# Substitutions in a helical minibinder against the ligase MurF

Target sequence: MISVTLSKIADVLGAEHRGADLTLDTVITDTRKVTPGCLFVALKGERFDAHDFADKAKANGAGALLVSRPLDIDLPQVIVKDTRQAFGQLAAWVRMQVPARWWR

Starting binder sequence: GDEEEAIREARRELAEAERRMRRVRRAGDDPERLLDLVVRFIDLKNALAQYPGEPSEEADRIAEALVEAYADLANR

Predicted starting complex, target first:
Amino acid sequence: MISVTLSKIADVLGAEHRGADLTLDTVITDTRKVTPGCLFVALKGERFDAHDFADKAKANGAGALLVSRPLDIDLPQVIVKDTRQAFGQLAAWVRMQVPARWWR
Amino acid sequence: GDEEEAIREARRELAEAERRMRRVRRAGDDPERLLDLVVRFIDLKNALAQYPGEPSEEADRIAEALVEAYADLANR
């Protein structure tokens, strides 16, 4: 569990923050594990692009999105150039903040 | 269908990646190479989670270890 605002995450990543601010307690990459108050990070691979799953993440209760392009979804969003790099930056930063698992 | 074939292929790729990761030493001290490995593995594992038949607990353990290894390397 973490306790950090979306605006702080945007600041750490040097990224644009669109929409409301909120406190987040987990980072999720798997839409099946989405919980209220989570940040959904859309990673992209060779076969699948998790940006295509952001509507499902919202439906499952995600509180905000971390994306590489703005999505037409009514959730707060942090927009970065590359979600791979942003995830790595978050992993390094959050590791210094908490000893417990902060992502799934 | 084409979707079912893609899922079967992705499952084979995940199984192969799991076997490789059990034998892989670190990608040296290059955090960019380790991050690339971490993200590719997580993306594949999570993509399969969109379909019936969740990724194995072993895949989750491997992903956790990779993220921790990357975070430790990046913070040196």
């Amino acid at each position: 569990m973490i306790s950090v605002t979306l605006s702080k995450i945007a600041d750490v990543l040097g990224a644009e923050h669109r929409g409301a601010d909120l406190t987040l307690d987990t980072v999720i990459t798997d839409t099946r594990k989405v919980t209220p108050g989570c940040l959904f990070v859309a990673l992209k691979g060779e076969r699948f692009d998790a940006h295509d799953f952001a509507d499902k993440a919202k439906a499952n209760g995600a509180g905000a999105l971390l994306v590489s392009r703005p999505l037409d979804i009514d959730l707060p969003q942090v927009i970065v150039k590359d979600t791979r790099q942003a995830f790595g930056q978050l992993a390094a930063w959050v590791r210094m903040q908490v000893p417990a698992r902060w992502w799934r | 269908g084409d979707e079912e074939e893609a899922i079967r292929e992705a499952r084979r790729e995940l199984a192969e990646a799991e076997r490789r990761m059990r034998r892989v030493r670190r990608a040296g001290d290059d955090p960019e190479r380790l991050l690339d490995l971490v993200v590719r593995f997580i993306d594949l594992k999570n993509a399969l989670a969109q379909y019936p038949g969740e990724p194995s607990e072993e895949a989750d353990r491997i992903a956790e270890a990779l993220v921790e290894a990357y975070a430790d390397l990046a913070n040196r």

The target came from a gammaproteobacterial UDP-N-acetylmuramoylalanyl-D-glutamyl-2,6-diaminopimelate–D-alanyl-D-alanine ligase (MurF). Its site combined two loops, Thr29 to Lys33 and Leu43 to Phe48, with a helical face from Arg84 to Met96. The 76-residue binder met it mainly through helices 2 and 3.

All structures and outcomes were computed, not measured in an assay. Each trial was compared with the parent sequence, the best design up to that point.

## Helix 3 and the target's helical face

Trial 1. With the parent sequence as the baseline, E64K, A71E and N75H sharply lowered predicted affinity. Glu64 had formed a salt bridge with target Arg101, Ala71 had rested against target Arg95, and Asn75 had hydrogen-bonded to the target's Ala92 backbone. No reliable pose emerged. Lysine may have repelled Arg101, but the three effects could not be separated.

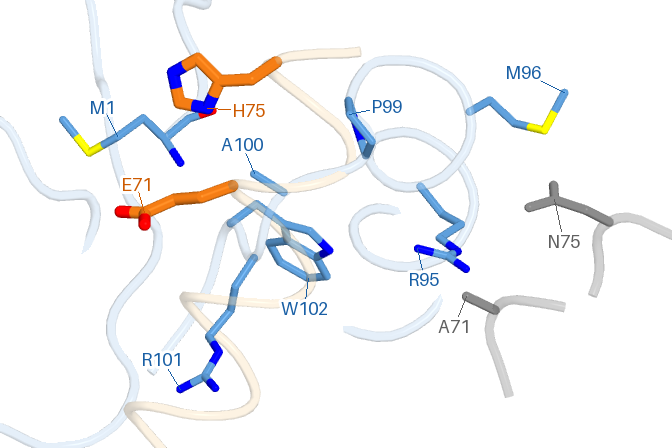
N75H and A71E laid onto the parent pose near target Arg95 and Met96, with old side chains gray, new ones orange and target residues blue. In every panel, a dashed line is a polar contact in that particular model; some don't hold up in repeat predictions, and the text doesn't count them.

Trial 2. In this binder, Y70M greatly reduced predicted binding and left the pose uncertain. Tyr70 had lain against target Gly88. Glycine leaves the helix backbone exposed, and a flat ring probably covered it better than flexible methionine could.

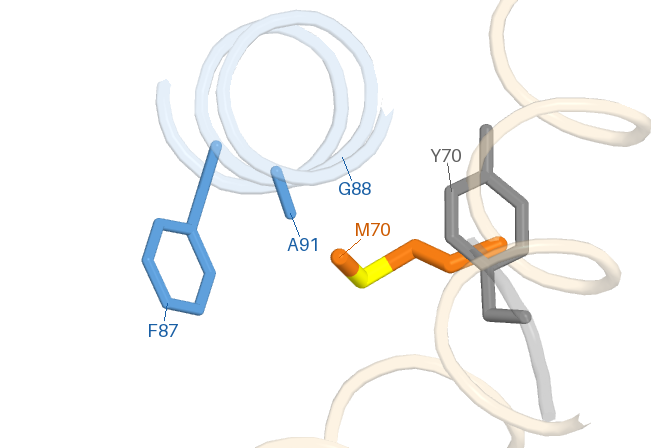
Y70M beside target Phe87, Gly88 and Ala91.

Trial 3. A63Y strongly destabilized the modelled complex. Ala63 had only grazed target Trp103, whereas tyrosine packed against target Arg104. The pose shifted, binder Glu32 and Leu35 lost target Gln85, and binder Ile42 lost target Phe87. The bulky ring apparently gained its contact by displacing the binder.

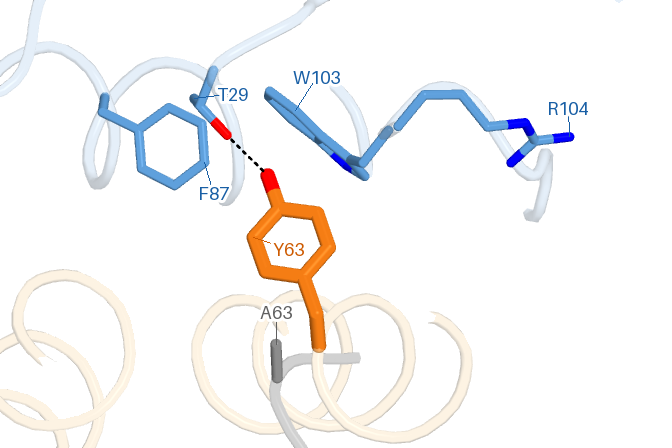
A63Y with target Phe87, Trp103 and Arg104.

## Helix 2 and the flanking helices

Trial 4. Carrying D43W and V67I, the binder was predicted to be much weaker, with no dependable pose. Asp43 had hydrogen-bonded to the backbone of target Gly45, which tryptophan could not do in the same way. Val67 had packed against target Phe87 and Trp103, where isoleucine's extra carbon may also have been unwelcome.

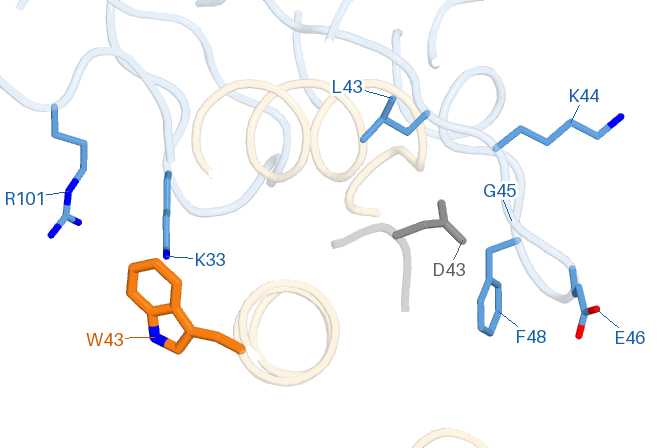
D43W laid onto the parent pose near target Lys44, Gly45 and Glu46.

Trial 5. The modelled grip of the E13D, D36Q and D43G variant loosened greatly, and its placement was unresolved. Aspartate shortened the helix 1 side chain that had paired with target Arg47, while Asp36 had only brushed target Arg84. Glycine removed the carboxylate that bonded to target Gly45 and may also have weakened helix 2.

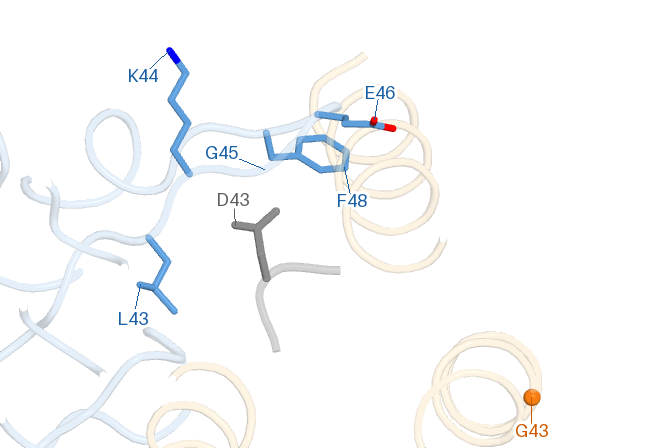
D43G laid onto the parent pose near target Gly45, Glu46 and Phe48.

Trial 6. The binder bearing Y51F, Y70S and A71M fell far below the parent sequence in predicted binding and had no trustworthy pose. Tyr51 had scarcely reached target Phe48, and methionine added bulk where Ala71 met target Arg95. Serine removed the ring over target Gly88, a plausible cause given trial 2.

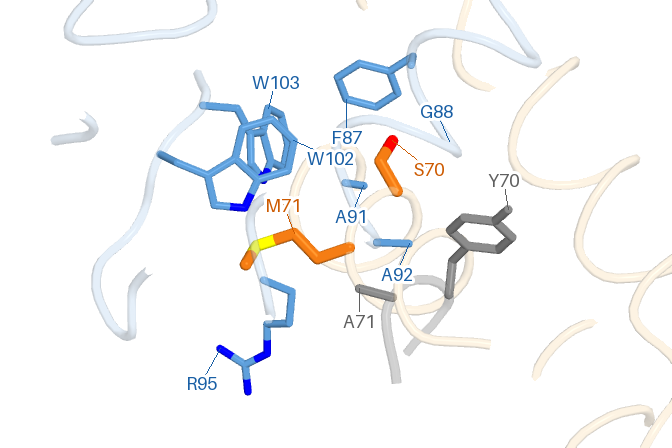
A71M and Y70S laid onto the parent pose near target Gly88, Ala91 and Arg95.

Trial 7. Against the parent baseline, D43N and A71I lowered predicted affinity steeply, leaving no credible pose. Asparagine kept the size of Asp43 but lost its charge, perhaps weakening the bond to the target's Gly45 backbone. Branched isoleucine may equally have crowded target Arg95, where alanine had fitted.

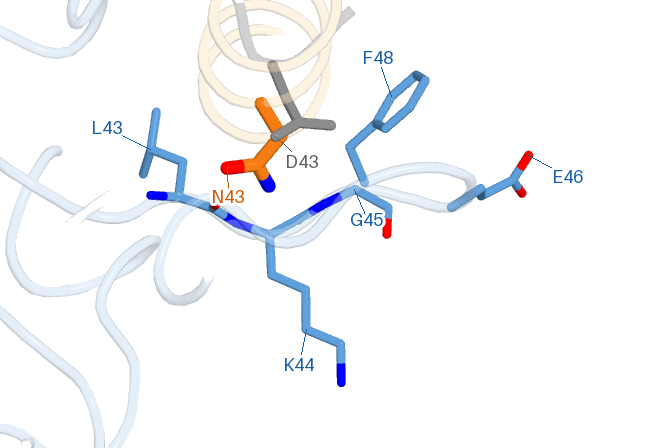
D43N laid onto the parent pose near target Lys44, Gly45 and Glu46.

Trial 8. V39Q, A49T and E54F together greatly reduced predicted binding, and the binder could not be placed reliably. Glutamine put a polar group where Val39 had packed against target Leu43 and Arg84. The other substitutions both faced target Arg32, enlarging a small packing residue and removing a salt bridge.

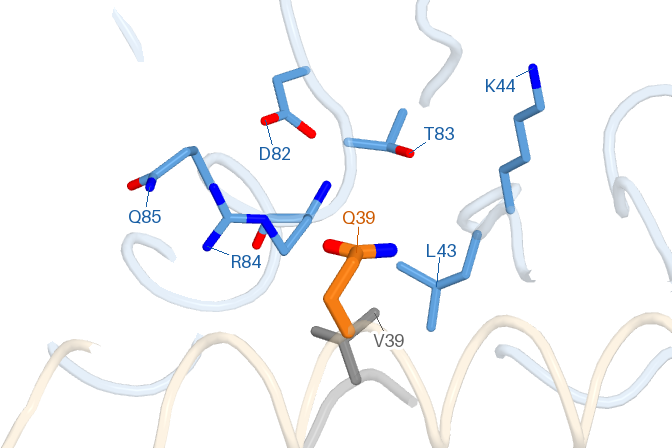
V39Q laid onto the parent pose near target Leu43 and Arg84.

Trial 9. E32Q, N46Q and Y51M severely destabilized the modelled complex, whose arrangement became uncertain. Glu32 had formed a salt bridge with target Arg84 and a hydrogen bond with Gln85. Asn46 had hydrogen-bonded to target Thr29, and Tyr51 had been marginal. This trial alone could not apportion the loss.

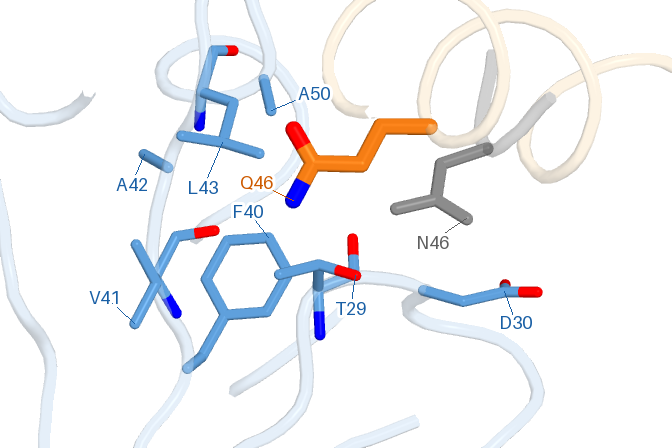
N46Q laid onto the parent pose near target Thr29, Asp30 and Leu43.

Trial 10. With E13N and L35K, the binder was expected to be far weaker, and no convincing pose was found. Asparagine removed the charge that had paired with target Arg47. Leu35 had packed against target Arg84, Gln85 and Gly88, where lysine probably fitted poorly and brought a like charge near the arginine.

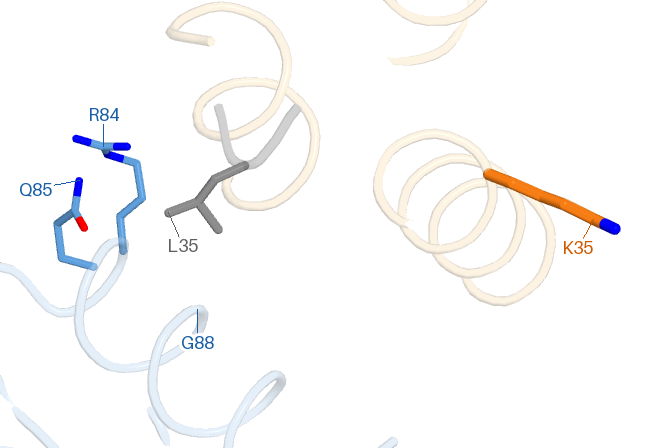
L35K laid onto the parent pose near target Arg84, Gln85 and Gly88.

## The target's loops around Thr31 and Phe48

Trial 11. The modelled grip of the A47F variant tightened. Ala47 had touched target Phe48, whereas the new ring packed against target Arg47, plausibly because aromatic faces suit arginine's flat, charged end. Nearby, binder Asp43 exchanged the target's Gly45 backbone for that of Glu46, and binder Ile42 gained target Thr29. Binder Asn46 lost its contacts with target Asp30 and the Thr29 side chain. A47F was carried forward.

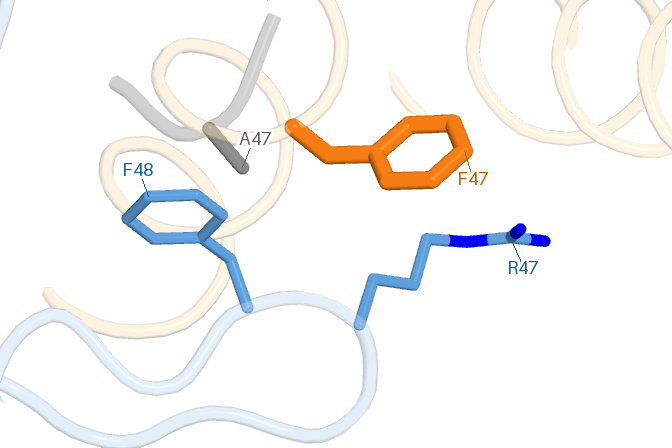
A47F with target Arg47 and Phe48.

Trial 12. The binder bearing D36Q, N46F and Q50Y greatly underperformed the parent sequence in predicted binding, with no settled pose. In this parent, Asp36 paired with target Arg84 and Gln50 packed against target Phe48. Asn46 hydrogen-bonded to the target's Thr29 and Thr31 backbone and the Thr31 side chain. Phenylalanine could make none of those bonds, and two added rings may have crowded the loops.

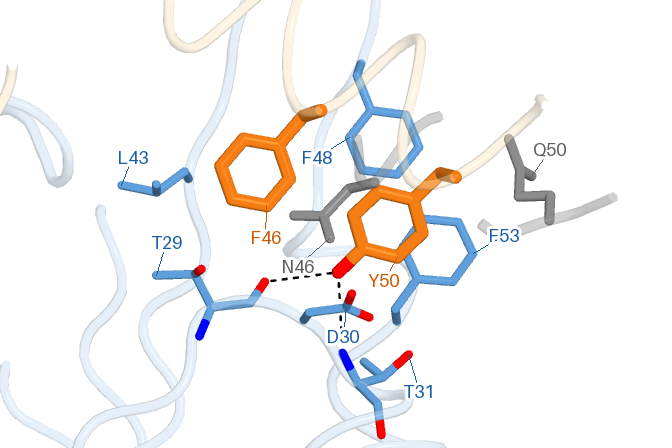
N46F and Q50Y near target Thr29, Thr31 and Phe48.

Trial 13. Relative to the parent sequence, N46S and E54Y lowered predicted affinity. Ser46 still touched target Phe48 but lost asparagine's hydrogen bonds, probably because it was too short. Glu54 had only skimmed target Arg32, and tyrosine found no lasting partner. Binder Asp43 gained a salt bridge with target Arg47, while binder Glu13 lost its own.

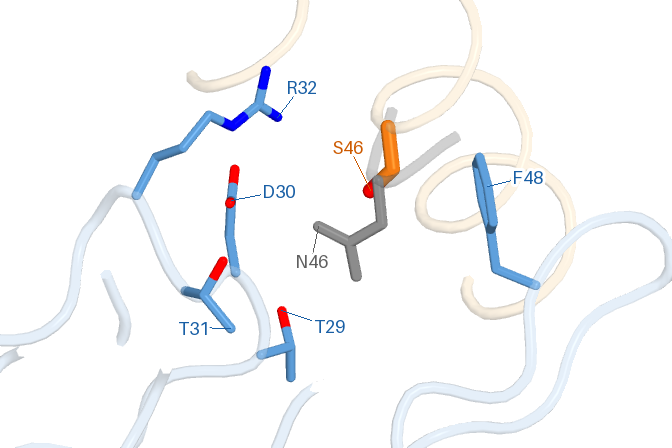
N46S with target Thr29, Thr31 and Phe48.

## The rim and middle of the interface

Trial 14. In this binder, A17T and A74R boosted predicted binding. Position 17 had no steady target contact before or after. Ala74 had hardly reached target Ala92, whereas arginine packed against both Gln89 and Ala92. That longer reach was the likelier explanation, although it was not tested alone. Both substitutions were kept.

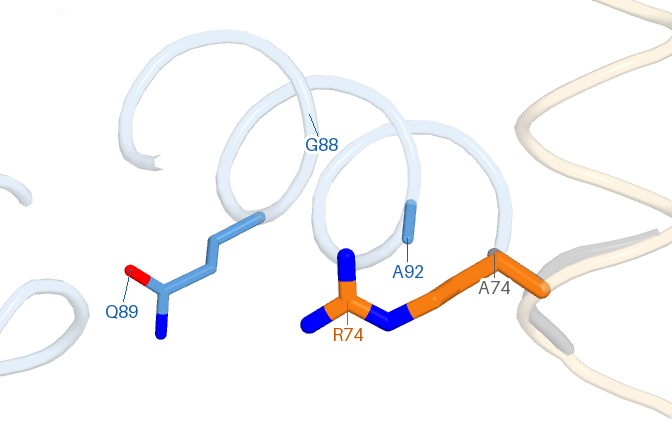
A74R with target Gly88, Gln89 and Ala92.

Trial 15. D2E and N46Q strongly destabilized the modelled complex. Position 2 stayed clear of the target. Gln46 retained packing against target Phe48 but lost the hydrogen bonds to Thr29 and Thr31. Binder Ile42 also lost target Phe87, and binder Pro55 and Asp60 lost target Arg32.

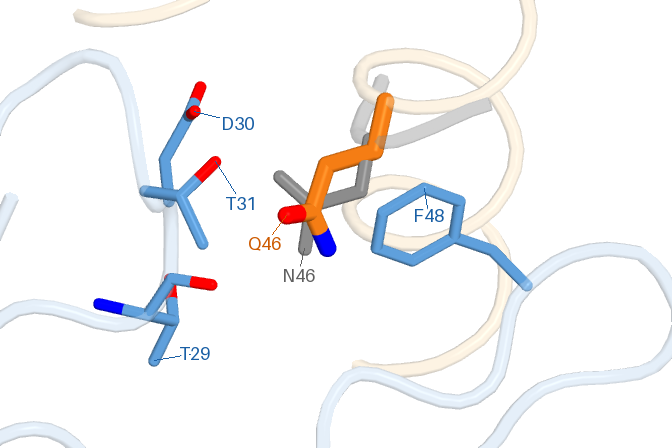
N46Q with target Thr29, Asp30, Thr31 and Phe48.

Trial 16. Carrying N46Q alone, the binder was predicted to be far weaker and could not be positioned with certainty. Glutamine offers the same amide as asparagine, one carbon farther out. Together with the serine and phenylalanine variants, this suggested that the target's Thr29–Thr31 loop needed an amide at just the right distance.

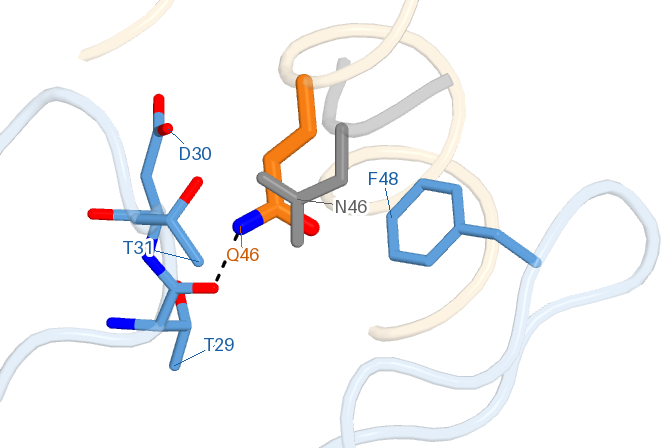
N46Q beside target Thr29, Thr31 and Phe48.

Trial 17. The modelled grip of the E32Q, I62T and E64D variant tightened. Glu32 had hydrogen-bonded to target Gln85, which glutamine only grazed. Position 62 remained out of contact, and Asp64 gave up the salt bridge Glu64 had made with target Lys33. These contacts did not explain the gain. All three substitutions were kept.

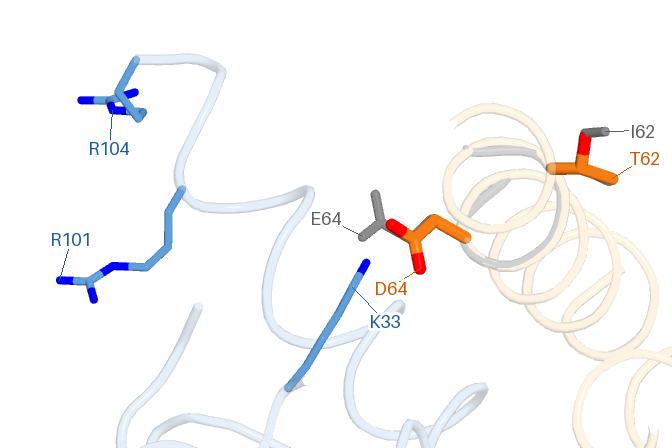
E64D and I62T near target Lys33, Arg101 and Arg104.

## The resulting complex

The best design came from trial 17 and carried A17T, E32Q, A47F, I62T, E64D and A74R. Its predicted binding was far better than the starting binder's, and its interface was modelled with confidence.

Final binder sequence: GDEEEAIREARRELAETERRMRRVRRAGDDPQRLLDLVVRFIDLKNFLAQYPGEPSEEADRTADALVEAYADLRNR

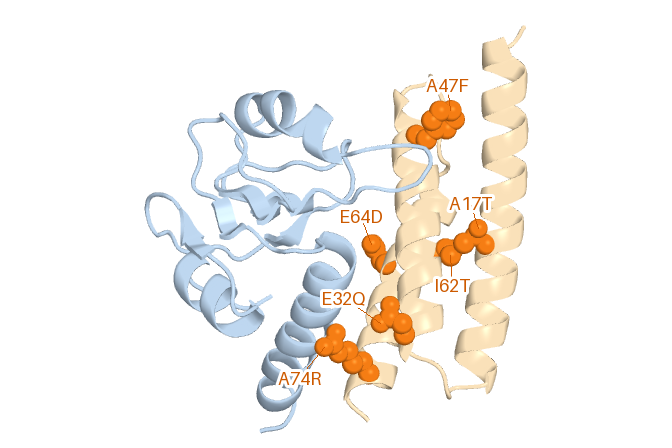
The whole final complex, with the target pale blue, the binder pale orange and side chains differing from the start as orange spheres.

## What this target wants from a binder

At the target's loops, the predictions favored short polar side chains that bond to backbone: binder Asn46 for Thr29 and Thr31, and binder Asp43 for Gly45 through Phe48. They also favored an aromatic ring at binder position 47, against target Arg47. Single substitutions supported positions 46 and 47, whereas position 43 was only changed in combinations.

On the helical face, they favored Tyr70 over target Gly88 and probably a long side chain at position 74. Binder Leu35, Val39, Ile42 and Val67 supplied hydrophobic packing, and Ala49 and Ala71 fitted against target arginines. Binder Glu13, Asp60 and Asp72 paired with target Arg47, Arg32/Lys33 and Arg95, respectively, although the salt bridges at binder positions 32 and 64 proved dispensable in the models.

The predictions argued against resizing Asn46, replacing the Tyr70 ring or adding bulk at position 63. Less certainly, they disfavored removing the Asp43 carboxylate, enlarging Ala71, or placing polar side chains at positions 35 and 39.